# A nanobody against a Flavobacterium plasmid stabilization protein

The target was a plasmid stabilization protein from Flavobacterium sp., or possibly one domain of it: MEIIFMNSYLRALKKIKNADLILDLNKAIENVENAVTFSEILNVKKLSGFSNCYRIKVNNYRIGLVLDNNVITFVQFEHRKDIYKKFP

The starting nanobody, numbered sequentially along its chain, was: QVQLQESGGGLVQAGGSLRLSCAASERTYLILAMGWFRQGPGKEREFAAAIKLASGSTYYADSVKGRFTISRDNDKNTVYLQMNSLKPDDTAVYYCAATNSSRGDIITSADSYKYWGQGTQVTVSS

In silico complex, binder last:
């Protein structure tokens, strides 16, 4: 599936220094890009109360996603305790 | 910020080969695709080749199909452009570029690319 990185996601990534987290993040990105359909994406969950908002679990972190016309926009990246303060 | 550094340009006779390299900074997880654009004398910058970094899917301009091959080494944060059967019309400055999108419909457009290298000259003599 096709991906866009929003500036909010890119800004959140600037703080990452953990090599293992970077590897797992790259695996998550690869899984999304190689998926033919949304149902093939691993560790994804739909957010209640929103029509097109999802999250991917990466260790103790979450990627906030928006799905539109088979394009997946990465909107936010935060620790699981903080992700829903900023996303959606 | 992603920084891109091209290398491998030079002078070569028609029918010859060159391999261009583009090394990206250690922040390559911020980019989804890399490509090569070229600008010949008195011409506008044009698309040559692109690759999606996660899937490895490749895209080529019609003018280079069958002669140029783009590849990636994700462990080295590097993409390569193998250029074979070079023609005088391939003479150009070759620019490496990177983007935050993996959309196939815009991957061939220079306007979709956010990060650019300085360029490397390729000259093909007759």
């Amino acid at each position: 599936m096709e991906i866009i990185f929003m500036n909010s996601y890119l800004r959140a990534l600037k703080k990452i220094k953990n090599a293992d987290l970077i590897l797992d993040l790259n695996k998550a990105i690869e899984n999304v890009e190689n998926a033919v359909t949304f149902s093939e994406i691993l560790n994804v969950k739909k957010l209640s109360g929103f029509s097109n908002c999802y999250r991917i679990k990466v260790n103790n972190y979450r990627i906030g996603l928006v799905l539109d016309n088979n394009v997946i926009t990465f909107v936010q990246f935060e620790h699981r305790k903080d992700i829903y303060k900023k996303f959606p | 910020q992603v920084q891109l550094q091209e290398s491998g340009g030079g002078l070569v006779q028609a029918g010859g080969s060159l391999r261009l390299s583009c090394a990206a900074s250690e922040r390559t997880y911020l980019i989804l695709a890399m490509g090569w654009f070229r600008q010949g004398p008195g011409k506008e910058r044009e698309f040559a080749a692109a690759i999606k970094l996660a899937s490895g899917s490749t895209y080529y301009a019609d003018s280079v199909k069958g002669r140029f091959t783009i590849s990636r080494d994700n462990d080295k944060n590097t993409v390569y452009l193998q250029m074979n059967s070079l023609k005088p019309d391939d003479t150009a400055v070759y620019y490496c570029a990177a983007t935050n999108s993996s959309r196939g419909d815009i991957i061939t457009s220079a306007d979709s690319y956010k990060y650019w290298g300085q360029g490397t000259q390729v000259t093909v003599s007759s």

Every structure here, and every rise, fall or tie in binding, was computed rather than measured.

## The target's N-terminal strand and nearby helix

The first step changed binder Leu30 to Phe, and predicted affinity fell. In CDR1, the leucine had rested against Leu10 and Leu13 on a target helix. The variant could not be placed reliably on the target. Both side chains are hydrophobic, so the problem may have been fitting a larger, flat ring into space suited to leucine.

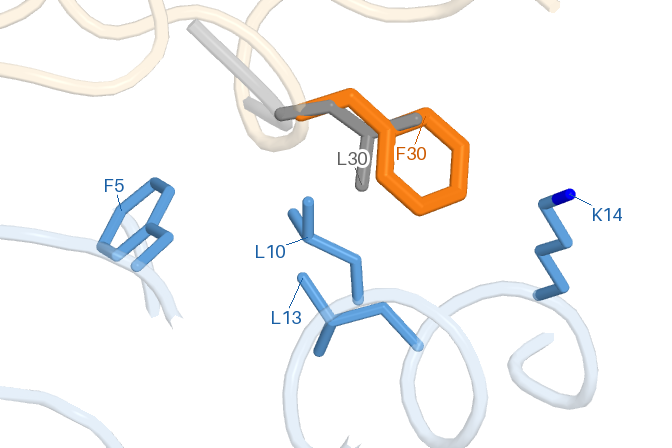
Leu30 to Phe near target Phe5, Leu10, Leu13 and Lys14, with the old side chain gray, the new one orange and the target's residues blue. In every panel, a dashed line is a polar contact in that particular model; some don't hold up in repeat predictions, and the text doesn't count them.

Next came Asn100 to Asp in the binder's CDR3, which was expected to weaken binding greatly. The asparagine had made a backbone-to-backbone hydrogen bond with target Phe5 and lain against Phe5 and Leu10. No dependable complex emerged with aspartate. It has nearly the same shape, but its charge would probably be costly beside those nonpolar residues.

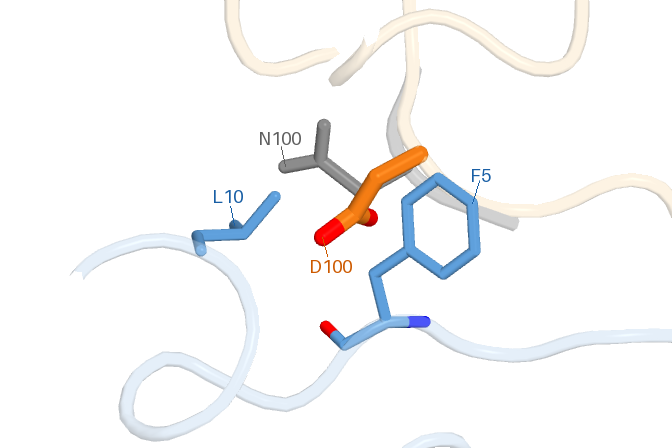
Asn100 to Asp, laid onto the earlier design's pose, with target Phe5 and Leu10.

Gly104 to Asn, further along CDR3, was a predicted gain for binding. The glycine's backbone had hydrogen-bonded to Glu2, in a loop at the target's N-terminus. Asparagine kept that bond and also settled against Glu2, so the extra contact plausibly helped. This variant became the current lead.

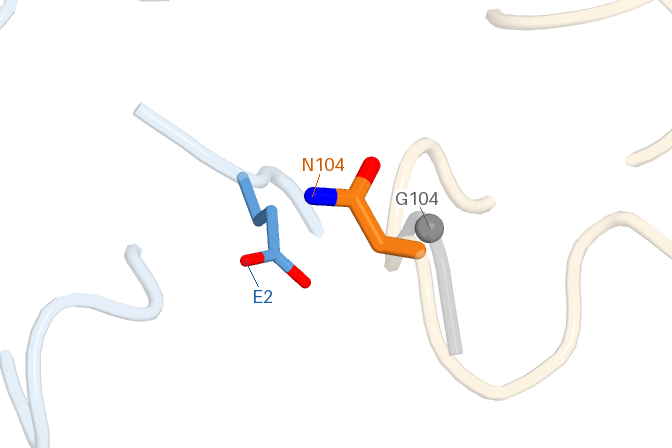
Gly104 to Asn beside target Glu2.

With binder Asn100 changed to Gln, the sequence was modelled as binding far more loosely than the current lead. Its position on the target was uncertain. Glutamine retains the neutral amide but is a carbon longer, suggesting that size mattered beside target Phe5 and Leu10 as well as charge.

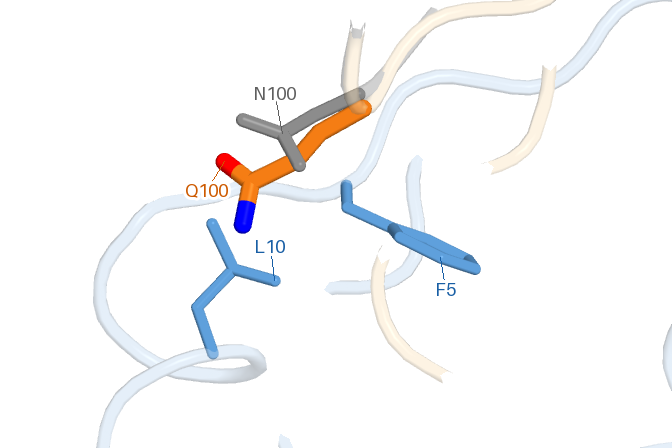
Asn100 to Gln, superimposed on the earlier design's pose, with target Phe5 and Leu10.

Introduced into CDR1, Leu32 to Ser was a major computed setback. The leucine had covered Ile3 and Phe5 on the target's first strand, while the serine variant found no convincing placement. A small polar side chain was probably a poor partner for that oily patch.

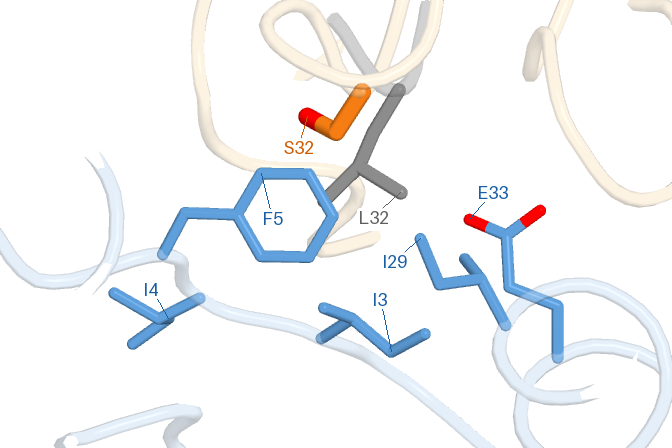
Leu32 to Ser among target Ile3, Ile4, Phe5, Ile29 and Glu33.

For the binder's Asn104 to Ala variant, predicted affinity dropped sharply. No trustworthy pose remained to compare with asparagine's hold on target Glu2. Lost side-chain contact alone seemed an insufficient explanation, since glycine had managed without it. Glycine and asparagine both adopt backbone angles that other residues resist, and the loop may have needed such a turn.

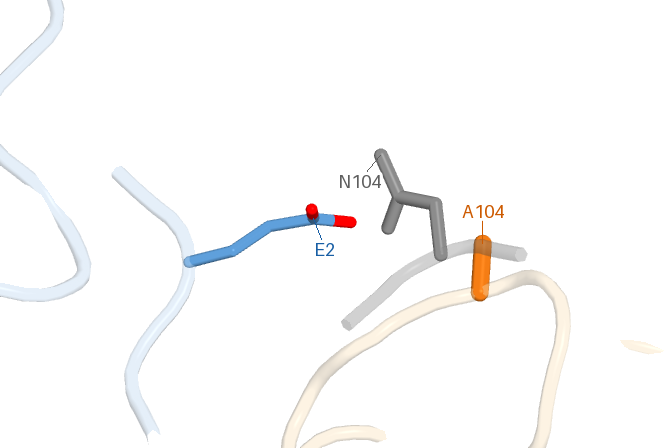
Asn104 to Ala next to target Glu2.

## The Glu33 helix and the adjoining strand

Ser55 to Tyr, in the binder's CDR2, was expected to make binding much weaker. The serine had touched target Glu33 and hydrogen-bonded to it through both backbone and side chain. Tyrosine instead lay against target Lys27 and Glu30 and bonded to Asn31, with the nanobody in a different pose. The ring may have been too bulky for the original arrangement.

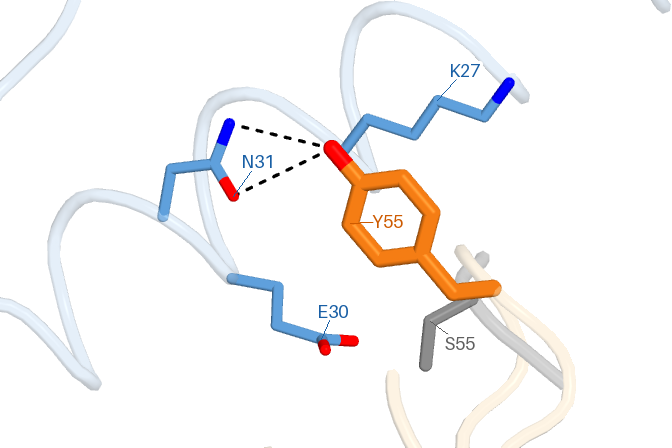
Ser55 to Tyr with target Lys27, Glu30 and Asn31, the old binder laid onto the new pose.

Binder Leu32 to Arg was a large predicted loss. Again the nanobody sat differently: where leucine had met target Ile3 and Phe5, arginine hydrogen-bonded to Asn26 and leaned on Asn26 and Ile29. As with serine, the hydrophobic patch seemed to disfavor a polar replacement, and the new hydrogen bond apparently did not compensate.

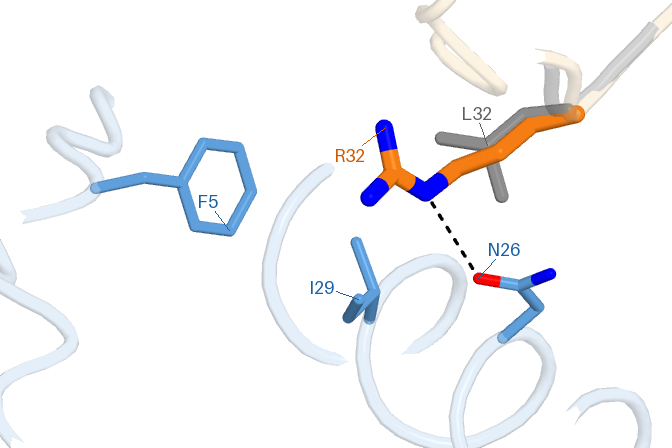
Leu32 to Arg with target Phe5, Asn26 and Ile29, the old binder overlaid on the new pose.

The sequence containing both Ser57 to Lys and Asn104 to Arg bound much less tightly in the prediction. Neither residue at CDR2 position 57 touched the target consistently. Arg104 kept the backbone bond to target Glu2 but no longer rested against it, despite their opposite charges. Elsewhere, binder Arg27, Leu30 and Ser55 lost their packing against target Lys14, Leu10 and Glu33, respectively. Either substitution could have been responsible.

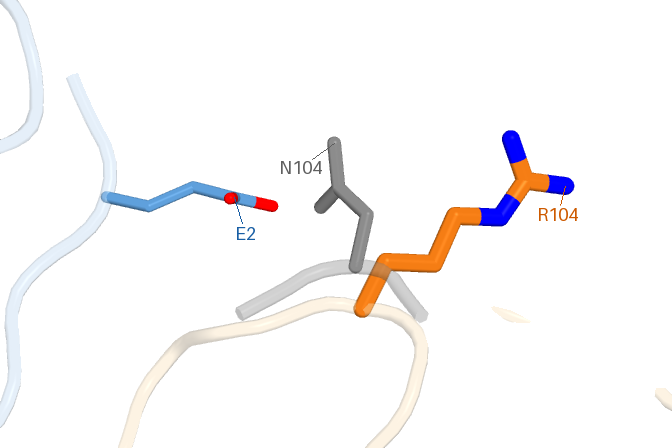
Asn104 to Arg beside target Glu2.

Introduced together into the binder, Leu32 to Asp and Asn104 to Ala were a severe computed setback. The complex could not be modelled with confidence. Aspartate would put a charge against target Ile3 and Phe5, but the alanine had already been very damaging alone, so this step said little about aspartate itself.

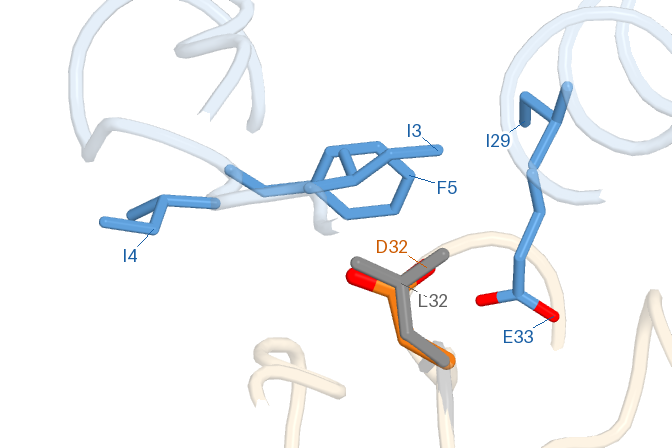
Leu32 to Asp, laid onto the earlier design's pose, among target Ile3, Ile4, Phe5, Ile29 and Glu33.

When binder Asn100 went to Ser, predicted affinity fell steeply, and no reliable pose was found. Serine may have been too short to fill the space beside target Phe5 and Leu10. With shorter, longer and charged replacements all faring badly, the site appeared to need asparagine's particular size and neutral amide.

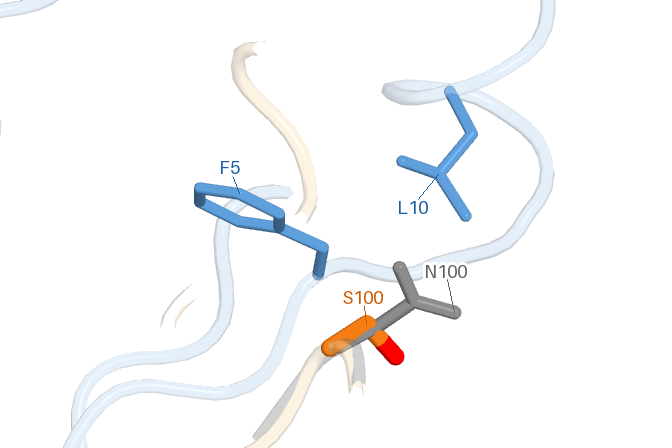
Asn100 to Ser, placed on the earlier design's pose, with target Phe5 and Leu10.

The combination of Ser55 to Lys and Ser102 to Glu was expected to weaken binding substantially. Both binder serines had hydrogen-bonded to target Glu33, and Ser102, in CDR3, had also gripped the backbone of target Ile3 with its own backbone and hydroxyl. The variant had no clear binding position. Repulsion between the new glutamate and Glu33 was plausible, though the lysine's part could not be separated.

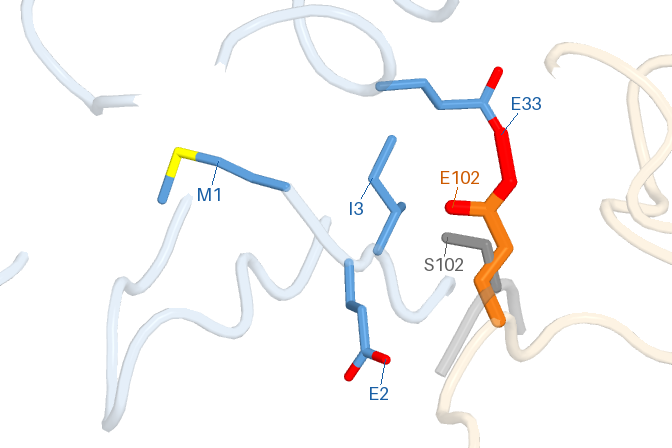
Ser102 to Glu near target Met1, Glu2, Ile3 and Glu33.

Ser102 to Thr with Asn104 to Leu, both in CDR3, was a heavy predicted loss. Threonine preserved the bonds to target Ile3 but touched Glu33 without hydrogen-bonding to it. Leucine kept only the backbone bond to target Glu2. Binder Arg27, Ala54 and Asn100 also stopped packing against target Lys14, Glu33 and Leu10, respectively. The pair may have shifted the loop enough to loosen the wider interface.

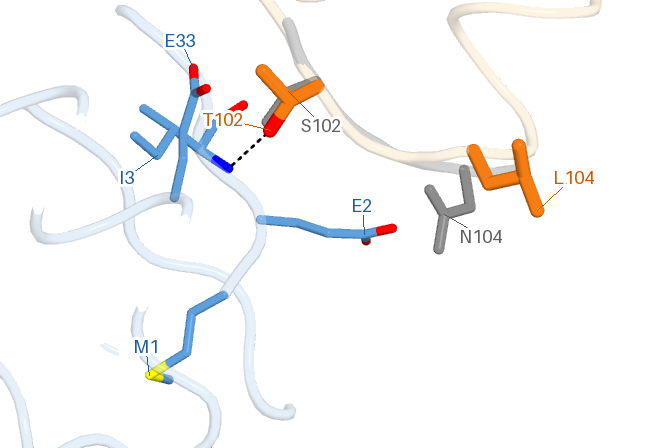
Ser102 to Thr and Asn104 to Leu with target Met1, Glu2, Ile3 and Glu33.

## CDR2 and the surface around Asn26 and Ile29

The sequence with binder Ala54 changed to Phe was modelled as binding more tightly. Alanine had touched target Glu30 and Glu33, with a backbone hydrogen bond to Glu33. Phenylalanine gave up the Glu33 contacts but spread across Asn26, Ile29 and Glu30. Covering more of the helix, particularly hydrophobic Ile29, likely outweighed the lost bond. This became the current lead.

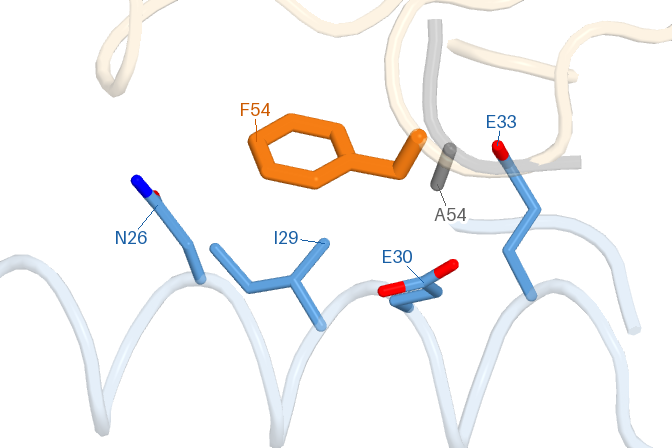
Ala54 to Phe against target Asn26, Ile29, Glu30 and Glu33.

Introduced into that binder, Phe54 to Tyr and Ser101 to Thr were a computed improvement. Tyrosine retained the ring's contacts, reached target Glu33 and added a hydrogen bond to Asn26. In CDR3, Ser101 had only grazed target Ile3 and Ile4, whereas threonine hydrogen-bonded to the Ile3 backbone. Binder Asn100 regained packing against target Phe5, while Ser55 lost a hydrogen bond to Glu33. Either new bond could have helped, and both substitutions were carried into the current lead.

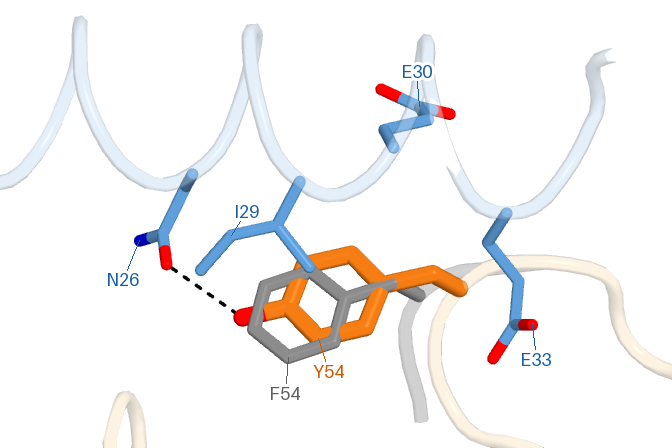
Phe54 to Tyr against target Asn26, Ile29, Glu30 and Glu33.

For the binder combining Leu32 to Ala with Tyr54 to Phe, predicted affinity declined. Alanine still touched target Ile3 and Phe5. Phenylalanine lacked the bond to target Asn26 and traded Glu30 and Glu33 for Phe5, perhaps leaning into space that leucine had vacated. Binder Ser55 recovered its bond to Glu33, but Arg27 let go of target Lys14 and Asn100 lost its packing against Phe5. The step did not isolate either substitution's cost.

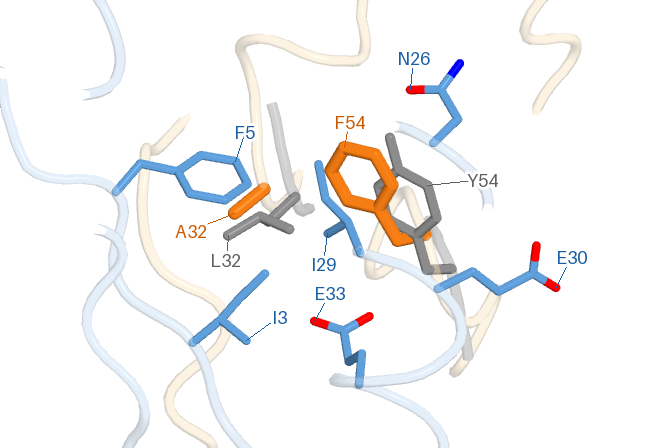
Tyr54 to Phe and Leu32 to Ala with target Ile3, Phe5, Asn26, Ile29, Glu30 and Glu33.

## CDR3 and CDR2 across strand and helix

Binder Ser102 to Val was expected to weaken binding considerably. Valine kept the backbone pairing with target Ile3 and packed against it, but could not make the hydroxyl's bonds to Ile3 and Glu33. The neighboring Thr101 also lost its bond to Ile3, although Ser55 regained one to Glu33. Serine's value probably lay in bridging the target's strand and helix with a very small side chain.

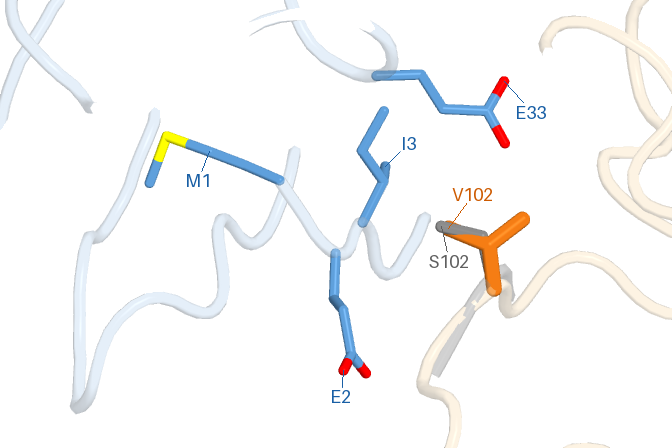
Ser102 to Val near target Met1, Glu2, Ile3 and Glu33.

Tyr54 to Met in CDR2 was a large predicted loss. Methionine touched the same target residues, Asn26, Ile29, Glu30 and Glu33, but made no hydrogen bond to Asn26. Binder Ser55 again picked up its bond to Glu33. The contacts did not fully explain so large a drop, though a flexible chain may have covered this surface less well than a rigid ring.

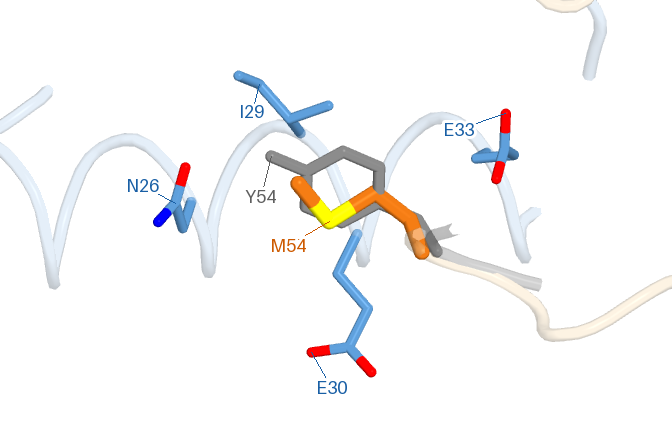
Tyr54 to Met against target Asn26, Ile29, Glu30 and Glu33.

The sequence containing Arg103 to Lys, in CDR3, was modelled as binding about as tightly as the current lead. Both side chains lay against target Ile4 and Val71, suggesting that their long hydrocarbon stems did the work. The lead kept its arginine.

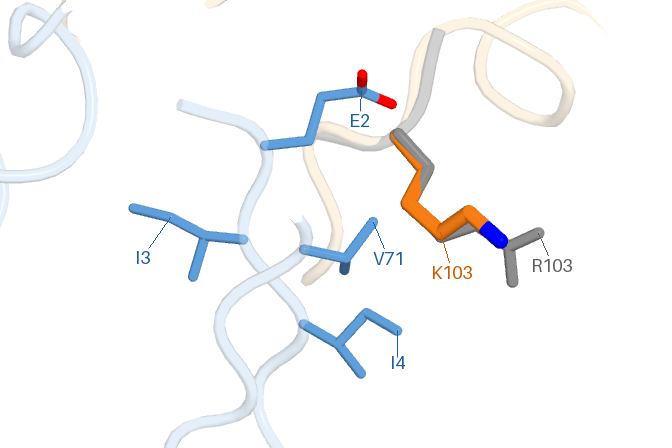
Arg103 to Lys with target Glu2, Ile3, Ile4 and Val71.

## The whole interface

The best design overall carried Ala54 to Tyr, Ser101 to Thr and Gly104 to Asn. It had a confidently modelled interface and was predicted to bind far better than the starting nanobody.

Its sequence was: QVQLQESGGGLVQAGGSLRLSCAASERTYLILAMGWFRQGPGKEREFAAAIKLYSGSTYYADSVKGRFTISRDNDKNTVYLQMNSLKPDDTAVYYCAATNTSRNDIITSADSYKYWGQGTQVTVSS

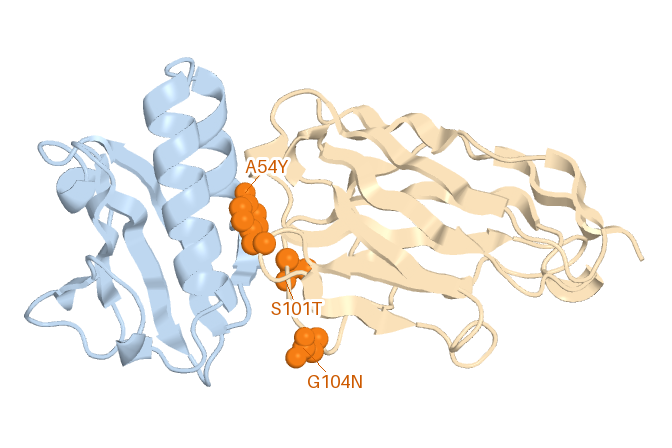
The final complex, with the target pale blue, the binder pale orange and the side chains that differ from the start as orange spheres.

The predictions favored a CDR3 that followed the target's N-terminal strand, with binder Asn100 and Ser102 pairing to the backbones of Phe5 and Ile3. They preferred asparagine at 100, serine's bridging hydroxyl at 102 and asparagine at 104 beside target Glu2. Thr101 added a hydrogen bond, though it was never tried alone, and position 103 accepted either long basic side chain.

On the hydrophobic surface, the predictions favored leucine at binder position 30 against target Leu10 and Leu13, and at 32 against Ile3 and Phe5. Binder Tyr29 and Arg27 extended the interface to target Ile22 and Lys14 but were not varied. In CDR2, an aromatic ring at 54 suited target Asn26, Ile29 and Glu30, with tyrosine in the best design and a small serine beside it at 55.

The predictions argued against aromatic bulk at binder positions 30 and 55, polar or charged residues at 32, and methionine at 54. They also discouraged valine at 102, alanine at 104 and even close relatives of asparagine at 100.